Designing a minibinder for a DUF4911 domain-containing protein

The target is a DUF4911 domain-containing protein from Desulfovibrio.

Target sequence: MPKAKSPATMPPSLRKRRKPAPALPQPYRSASLLVRIAPENTGLFRFLLEAYDHVAYFTVLEHKTALLRVIFSPHREDETRRALAQMAQSLPLAVEEWP

Starting binder sequence: MSEEERRLERELDRLADRVDALVREVAREADVDNDDDFGILKLINYSYQPLYEIEDPAEAVRAAREALAGLQRKVREWRERRARAAQ

In silico complex, binder last:
């Protein structure tokens, strides 16, 4: 059972085996978009998004496919969409409308 | 699966439930158009998500305890700031 370790692998361990992360409630009066990325890019996505001062944050809806819910103020929707479009130049991502 | 691992998993579940409850409280109270409130929403969201990625149960419990303690303090300070602003 002991792990070999350490190849540069991060095991997909507790988040997959214990249980999926519960759906977080969304703040009142927030808006959302769906974003799909490769799962290995979730950290890069967060890093890039943090460069846009308080425009948005995200939660993971599906870890296996990296389906993300990006959350923002409705007053910042245009800024959020522009940020995502700029980020798309750095990593493949697809923006979908929140249902 | 050892008895120690089972005990750690139960403790982790309890800690995760407490963090989740705190997150829900903040999500109901925070205003996304208020910069301070938006900051607390971002903080709790990013403190919460990584706990589900930690493989080792003992490490996960330690991280969850630290996250919960930090979040409780930050949320308390945030509520105090909101109360003063509402006067």
């Amino acid at each position: 059972m002991p792990k070999a370790k350490s190849p540069a692998t991060m095991p997909p361990s507790l988040r997959k085996r214990r249980k999926p992360a519960p759906a977080l409630p969304q703040p009142y009066r927030s808006a959302s978009l769906l974003v799909r990325i490769a799962p290995e890019n979730t950290g890069l996505f967060r890093f890039l998004l943090e460069a846009y001062d308080h425009v948005a944050y995200f939660t993971v809806l599906e870890h296996k496919t990296a389906l993300l819910r990006v959350i923002f103020s409705p007053h910042r929707e245009d800024e959020t969409r522009r940020a995502l479009a700029q980020m798309a130049q750095s990593l493949p991502l697809a923006v979908e409308e929140w249902p | 699966m050892s008895e120690e691992e089972r005990r750690l998993e139960r403790e982790l579940d309890r800690l995760a439930d407490r963090v989740d409850a705190l997150v829900r409280e903040v999500a109901r109270e925070a205003d996304v158009d208020n910069d301070d409130d938006f900051g607390i929403l971002k903080l709790i969201n990013y403190s919460y998500q990584p706990l589900y990625e930690i493989e080792d149960p003992a490490e996960a419990v330690r991280a969850a305890r630290e996250a919960l303690a930090g979040l409780q303090r930050k949320v308390r300070e945030w509520r105090e700031r909101r109360a003063r602003a509402a006067q």

All structures and binding outcomes here are computed predictions, not measurements.

Does changing the binder's E to W at position 9, N to F at 45 and E to S at 53 weaken binding? Yes, predicted binding is far weaker, so the starting sequence remains the working design. Binder E9 and E53 only graze the target, but N45, in helix 2, rests on target Y57 and hydrogen-bonds to the backbone of target F58. A phenyl ring cannot make that bond, which may matter, although the variant has no reliable modelled placement and no single change can be blamed.

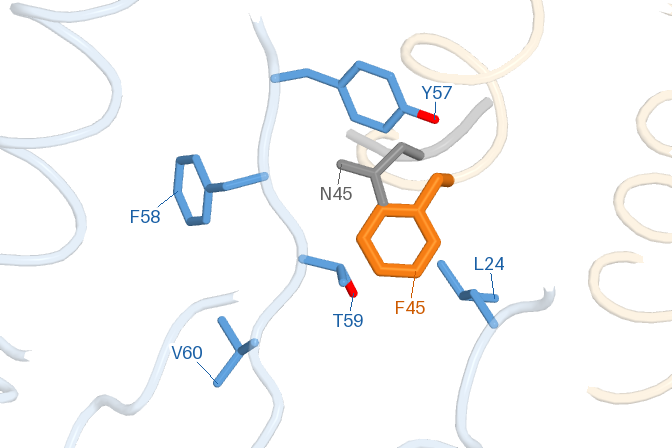
N to F at position 45, overlaid on the earlier pose, with the old side chain gray, the new one orange and target L24, Y57, F58, T59 and V60 blue. Only one of the repeated predictions is pictured each time, with dashes for its possible hydrogen bonds; a bond that most other predictions lack is treated as absent in the text.

What is the expected effect of L to F at position 12? Binding is expected to improve, and this variant becomes the working design. Both side chains reach from helix 1 to target R18, and a flat aromatic ring may suit arginine's flat, charged end better. The backbone of binder I54 also gains a hydrogen bond to that arginine, and binder Y52 settles against target K19.

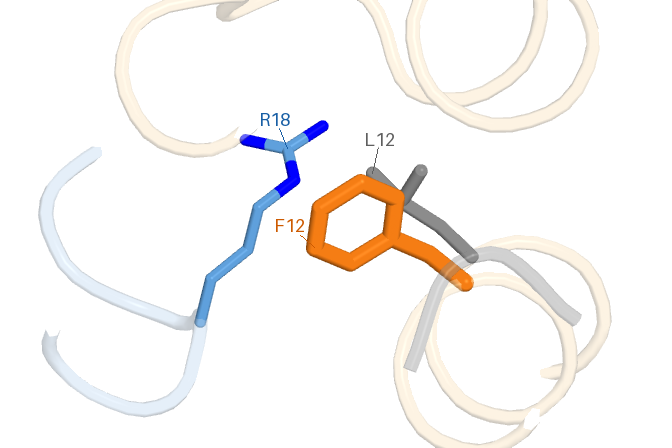
L to F at position 12, beside target R18.

Could A to L at position 30 boost binding? No, it is predicted to reduce binding, so alanine stays. In this binder loop, alanine brushes target Y28, and the larger leucine still only skims target P27 and Y28. Nearby, binder V32 trades target P27 for F72, suggesting that the extra bulk shifts the loop without adding useful packing.

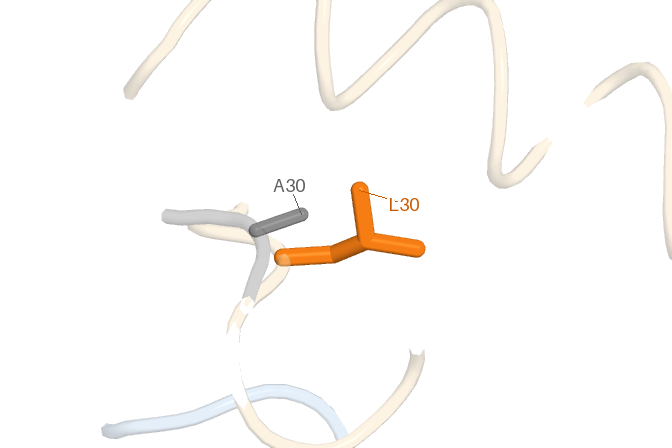
A to L at binder position 30, with no target residue near enough to draw.

Does Q to D at position 49 make this a weaker binder? No, predicted binding is about the same, and the working design keeps glutamine. Both helix 2 residues hydrogen-bond to target T59 and the backbone of target V60, which may explain the tolerance. Aspartate also lies against both, while binder N45 loses its bond to target F58.

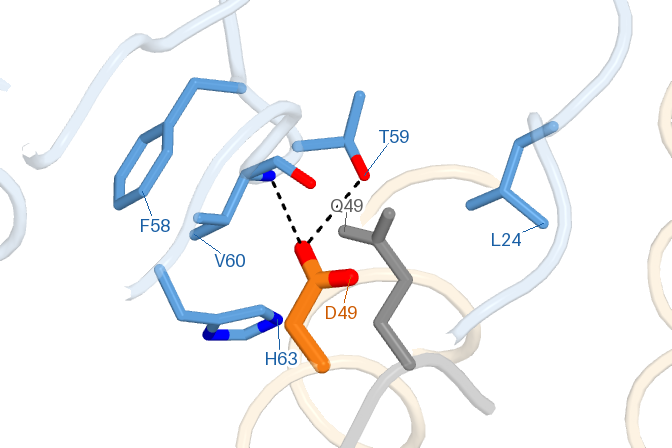
Q to D at position 49, among target L24, F58, T59, V60 and H63.

What should we expect from D to L at position 33, F to K at 38 and I to E at 54? Predicted binding falls sharply, with no dependable model of the complex, and the changes are dropped. In the working design, loop residue D33 hydrogen-bonds to target S73, F38 in helix 2 nestles against target H54, A56 and Y57, and loop residue I54 bonds through its backbone to target R18. Losing a polar group at 33 or putting charge into the packed site at 38 could each be costly.

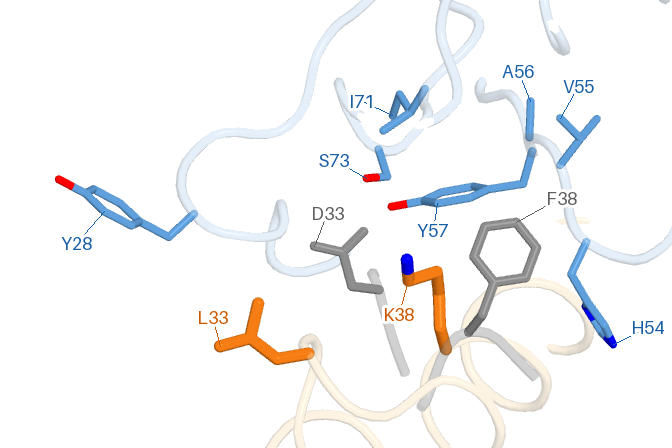
F to K at position 38 and D to L at 33, near target H54, V55, A56, Y57 and S73.

Could P to D at position 50 strengthen binding? Yes, the predicted gain is large, and D50 joins the working design. Proline has no consistent target contact, whereas aspartate forms a salt bridge with target R46. That charge pairing is a likely reason. Removing proline may also steady helix 2, since proline lacks the backbone hydrogen used in helical bonding.

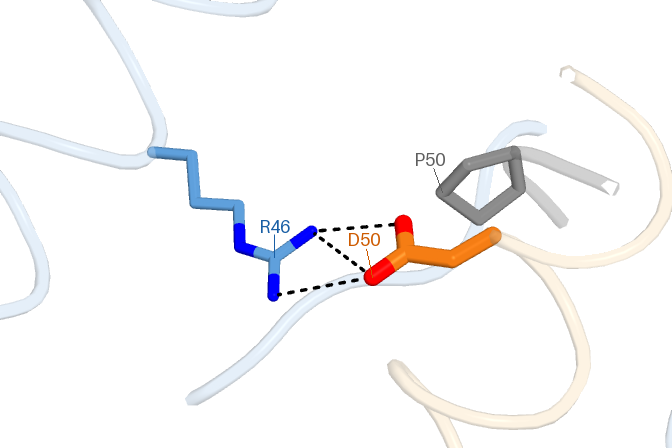
P to D at position 50, beside target R46.

Does Y to L at position 46 weaken the binder's hold? Yes, predicted binding is much weaker, so tyrosine stays. From helix 2, it presses against target R46, Y57 and F58 and hydrogen-bonds to the F58 backbone. Leucine keeps only the R46 contact. A hydrophobic side chain alone appears insufficient where tyrosine offers reach, a broad ring and a polar tip.

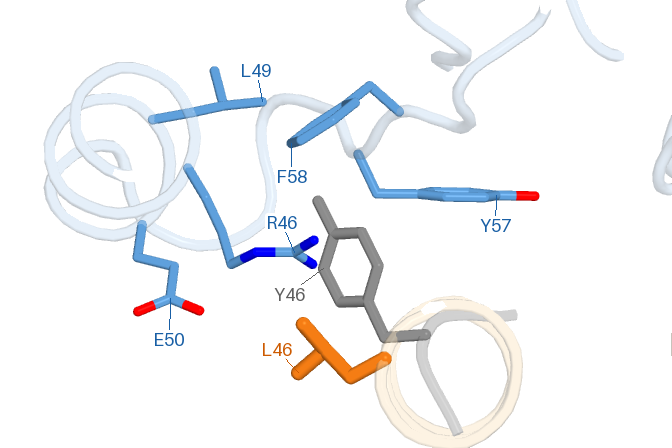
Y to L at position 46, among target R46, L49, E50, Y57 and F58.

How is Y to I at position 52 expected to affect binding? It is expected to diminish binding greatly, and the change is not kept. This helix 2 tyrosine lies along the target loop from R18 through P22, while isoleucine only brushes target R18, A21 and H63. Aromatic rings fit well against prolines and long side chains, and a short, branched residue probably cannot cover the same stretch.

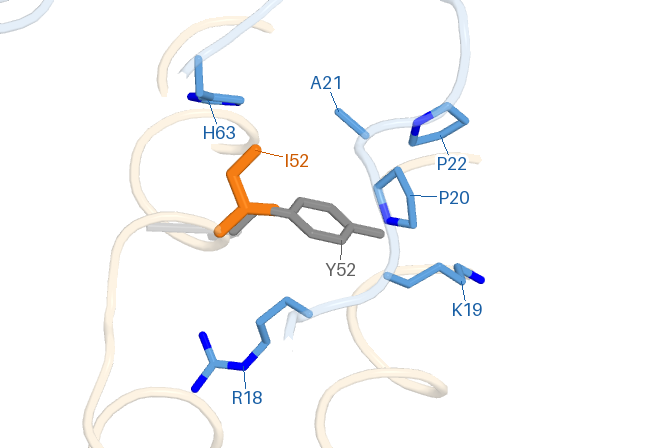
Y to I at position 52, with target R18 through P22 and H63.

Could N to M at position 45, Q to V at 49 and E to T at 53 raise affinity? No, computed affinity drops steeply, and the working design stands. Binder M45 still meets target Y57, and both M45 and V49 contact target L24, but the hydrogen bonds to target F58, T59 and V60 disappear. Position 53 stays peripheral. Nonpolar packing seems a poor substitute for those bonds, though the three effects cannot be separated.

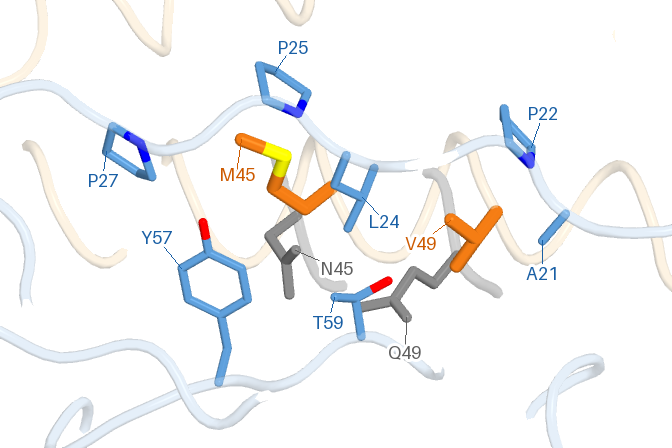
N to M at position 45 and Q to V at 49, near target L24, Y57 and T59.

Do R to E at position 24, Y to L at 46 and Y to H at 48 make a weaker binder? Yes, a far weaker one by prediction, and none is kept. In helix 1, R24 bonds to the backbone of target A23 and leans on target P25, which glutamate hardly reaches. Binder H48 preserves contact with target P22 and L24, but L46 gives up tyrosine's network and binder D50 loses its salt bridge. The change at 46, already harmful alone, could explain much of this.

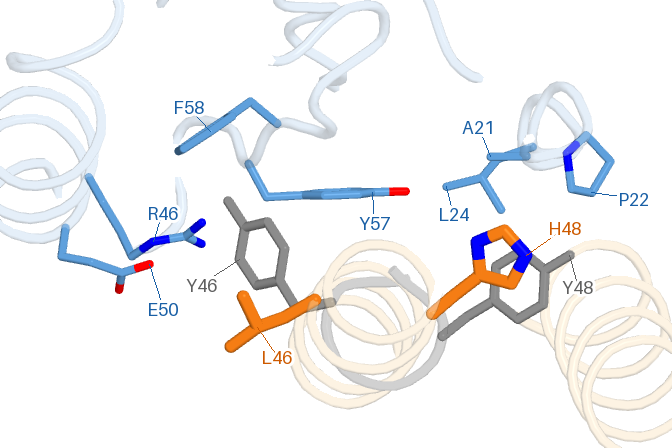
Y to L at position 46 and Y to H at 48, near target P22, L24, R46, Y57 and F58.

What is the expected effect of K to N at position 42? Binding is expected to fall substantially, so lysine stays. Its long chain extends from helix 2 to lie against target Y57, while the shorter asparagine scarcely gets there. Binder F38 also loses contact with target F72. Reach may therefore matter at this position.

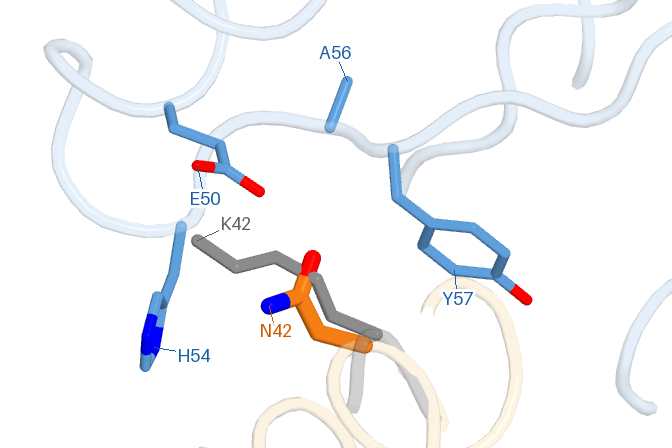
K to N at position 42, with target E50, H54, A56 and Y57.

Could K to R at position 42, Q to I at 49 and E to Y at 53 boost binding? No, predicted binding is far poorer, and all three are set aside. Binder R42 adds a salt bridge to target E50 and a hydrogen bond to target H54, and Y53 turns a faint contact with target H63 into a hydrogen bond. Binder I49 touches target V60 but loses glutamine's bonds to T59 and V60. That loss may contribute, but the contacts do not clearly explain so large a drop.

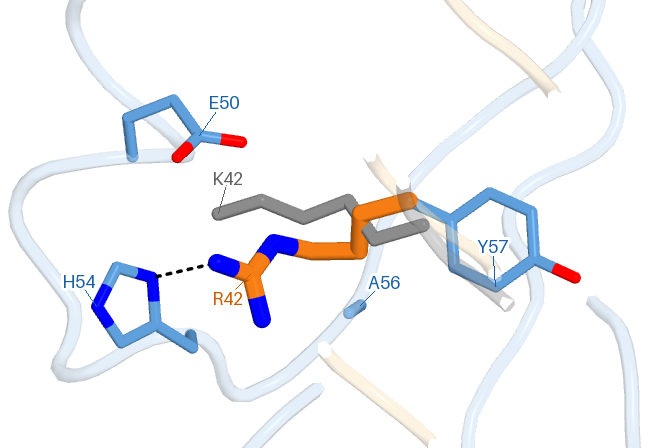
K to R at position 42, with target E50, H54, A56 and Y57.

Do V to Y at position 23, A to I at 27 and K to W at 42 weaken binding? No, predicted binding is far stronger, and all three enter the working design. In helix 1, Y23 keeps valine's contact with target L24, adds target P25, and hydrogen-bonds to the P25 backbone and target Y57. Binder I27 rests on target P25 and P27, in place of alanine's backbone bond to target Y28. Binder W42 retains target Y57, spreads onto E50 and H54, and bonds to the A56 backbone. The larger side chains plausibly fill the interface better, with the credit belonging to the set.

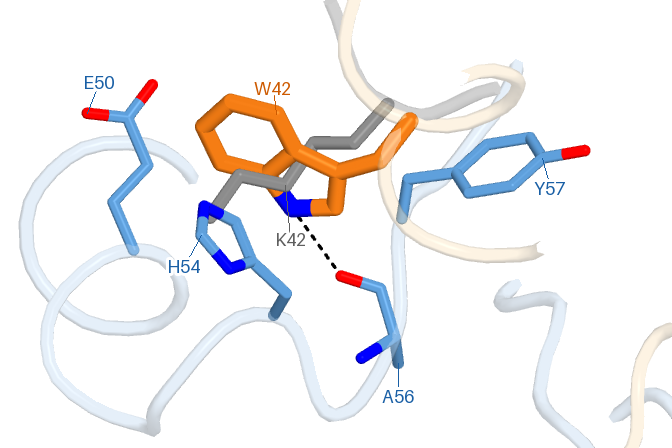
K to W at position 42, with target E50, H54, A56 and Y57.

What should we expect from V to I at position 32, Y to H at 46 and Q to D at 49? A large loss of binding is predicted, and the variant, which cannot be placed with confidence, is discarded. In the working design, loop residue V32 sits against target P27 and S30, while Y46 and Q49 both bond to the backbone of target F58. Shorter side chains at 46 and 49 might miss that backbone, although aspartate alone is tolerated at 49 in an earlier design.

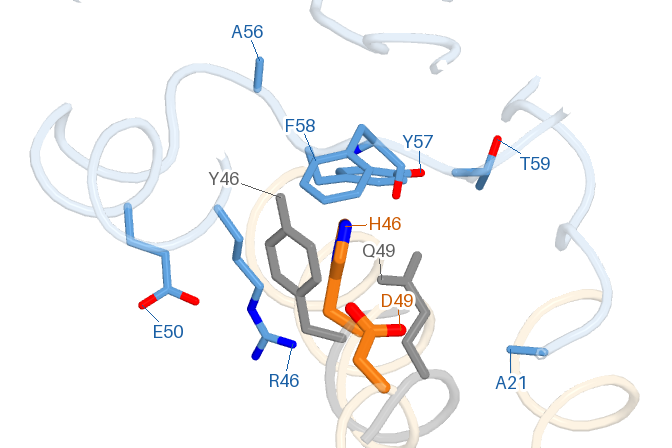
Y to H at position 46 and Q to D at 49, overlaid on the earlier pose near target R46, Y57, F58 and T59.

Could D to Q at position 33, Q to Y at 49 and A to Y at 60 improve affinity? No, modelled affinity is much lower, and the working design is unchanged. Binder Y49 gains contacts with target A21, L24 and T59, and Y60 in helix 3 meets target R18 more fully. However, binder position 33 loses its bond to target S73, and both 45 and 49 lose theirs to target F58. These losses may outweigh the added packing.

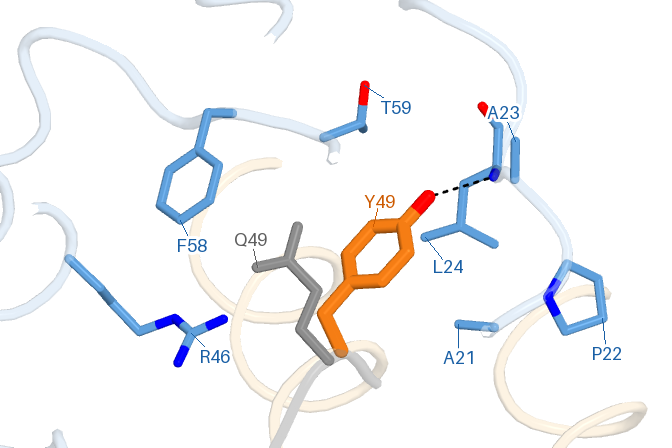
Q to Y at position 49, near target A21, L24, F58 and T59.

Does R to M at position 24 make this a weaker binder? No, predicted binding is essentially level, and arginine is retained. Both long side chains lie against target P25, suggesting that this contact does not need a positive charge.

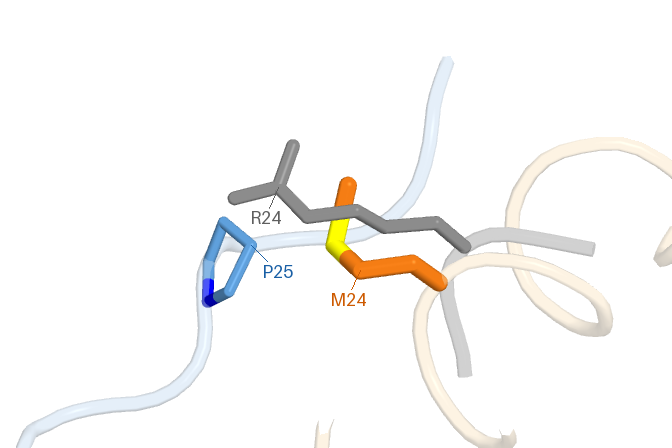
R to M at position 24, beside target P25.

The best design overall carries F12, Y23, I27, W42 and D50. Its interface is modelled with confidence, and it is predicted to bind far better than the start.

Final binder sequence: MSEEERRLEREFDRLADRVDALYREVIREADVDNDDDFGILWLINYSYQDLYEIEDPAEAVRAAREALAGLQRKVREWRERRARAAQ

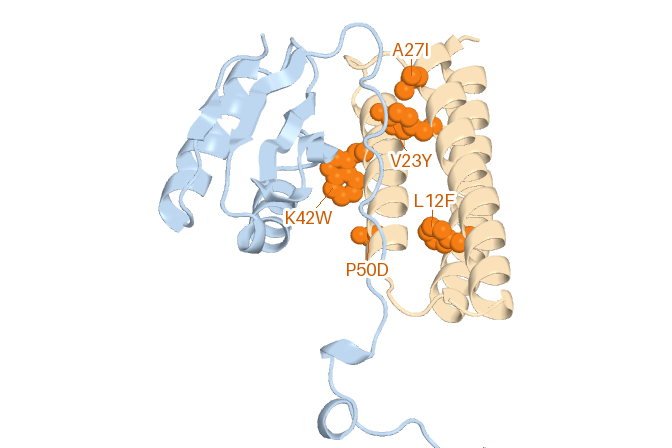
The final complex, with the target pale blue, the binder pale orange and side chains that differ from the start as orange spheres.

For this target, the predictions favor aromatic packing supported by well-placed polar groups. Single changes give the clearest evidence on the binder: Y46 against target Y57 and F58, Y52 along the target's K19 to P22 loop, an acidic D50 opposite target R46, and F rather than L at 12. Bulky Y23, I27 and W42 are favored as a group around target P25, P27 and Y57. Combined changes suggest, less firmly, keeping the binder's aromatic F38 and hydrogen-bonding side chains at 33, 45 and 49. The predictions disfavor shortening the side chains at binder positions 42, 46 and 52, placing leucine at 30, and trading hydrogen bonds to the target's F58 to V60 segment for nonpolar bulk.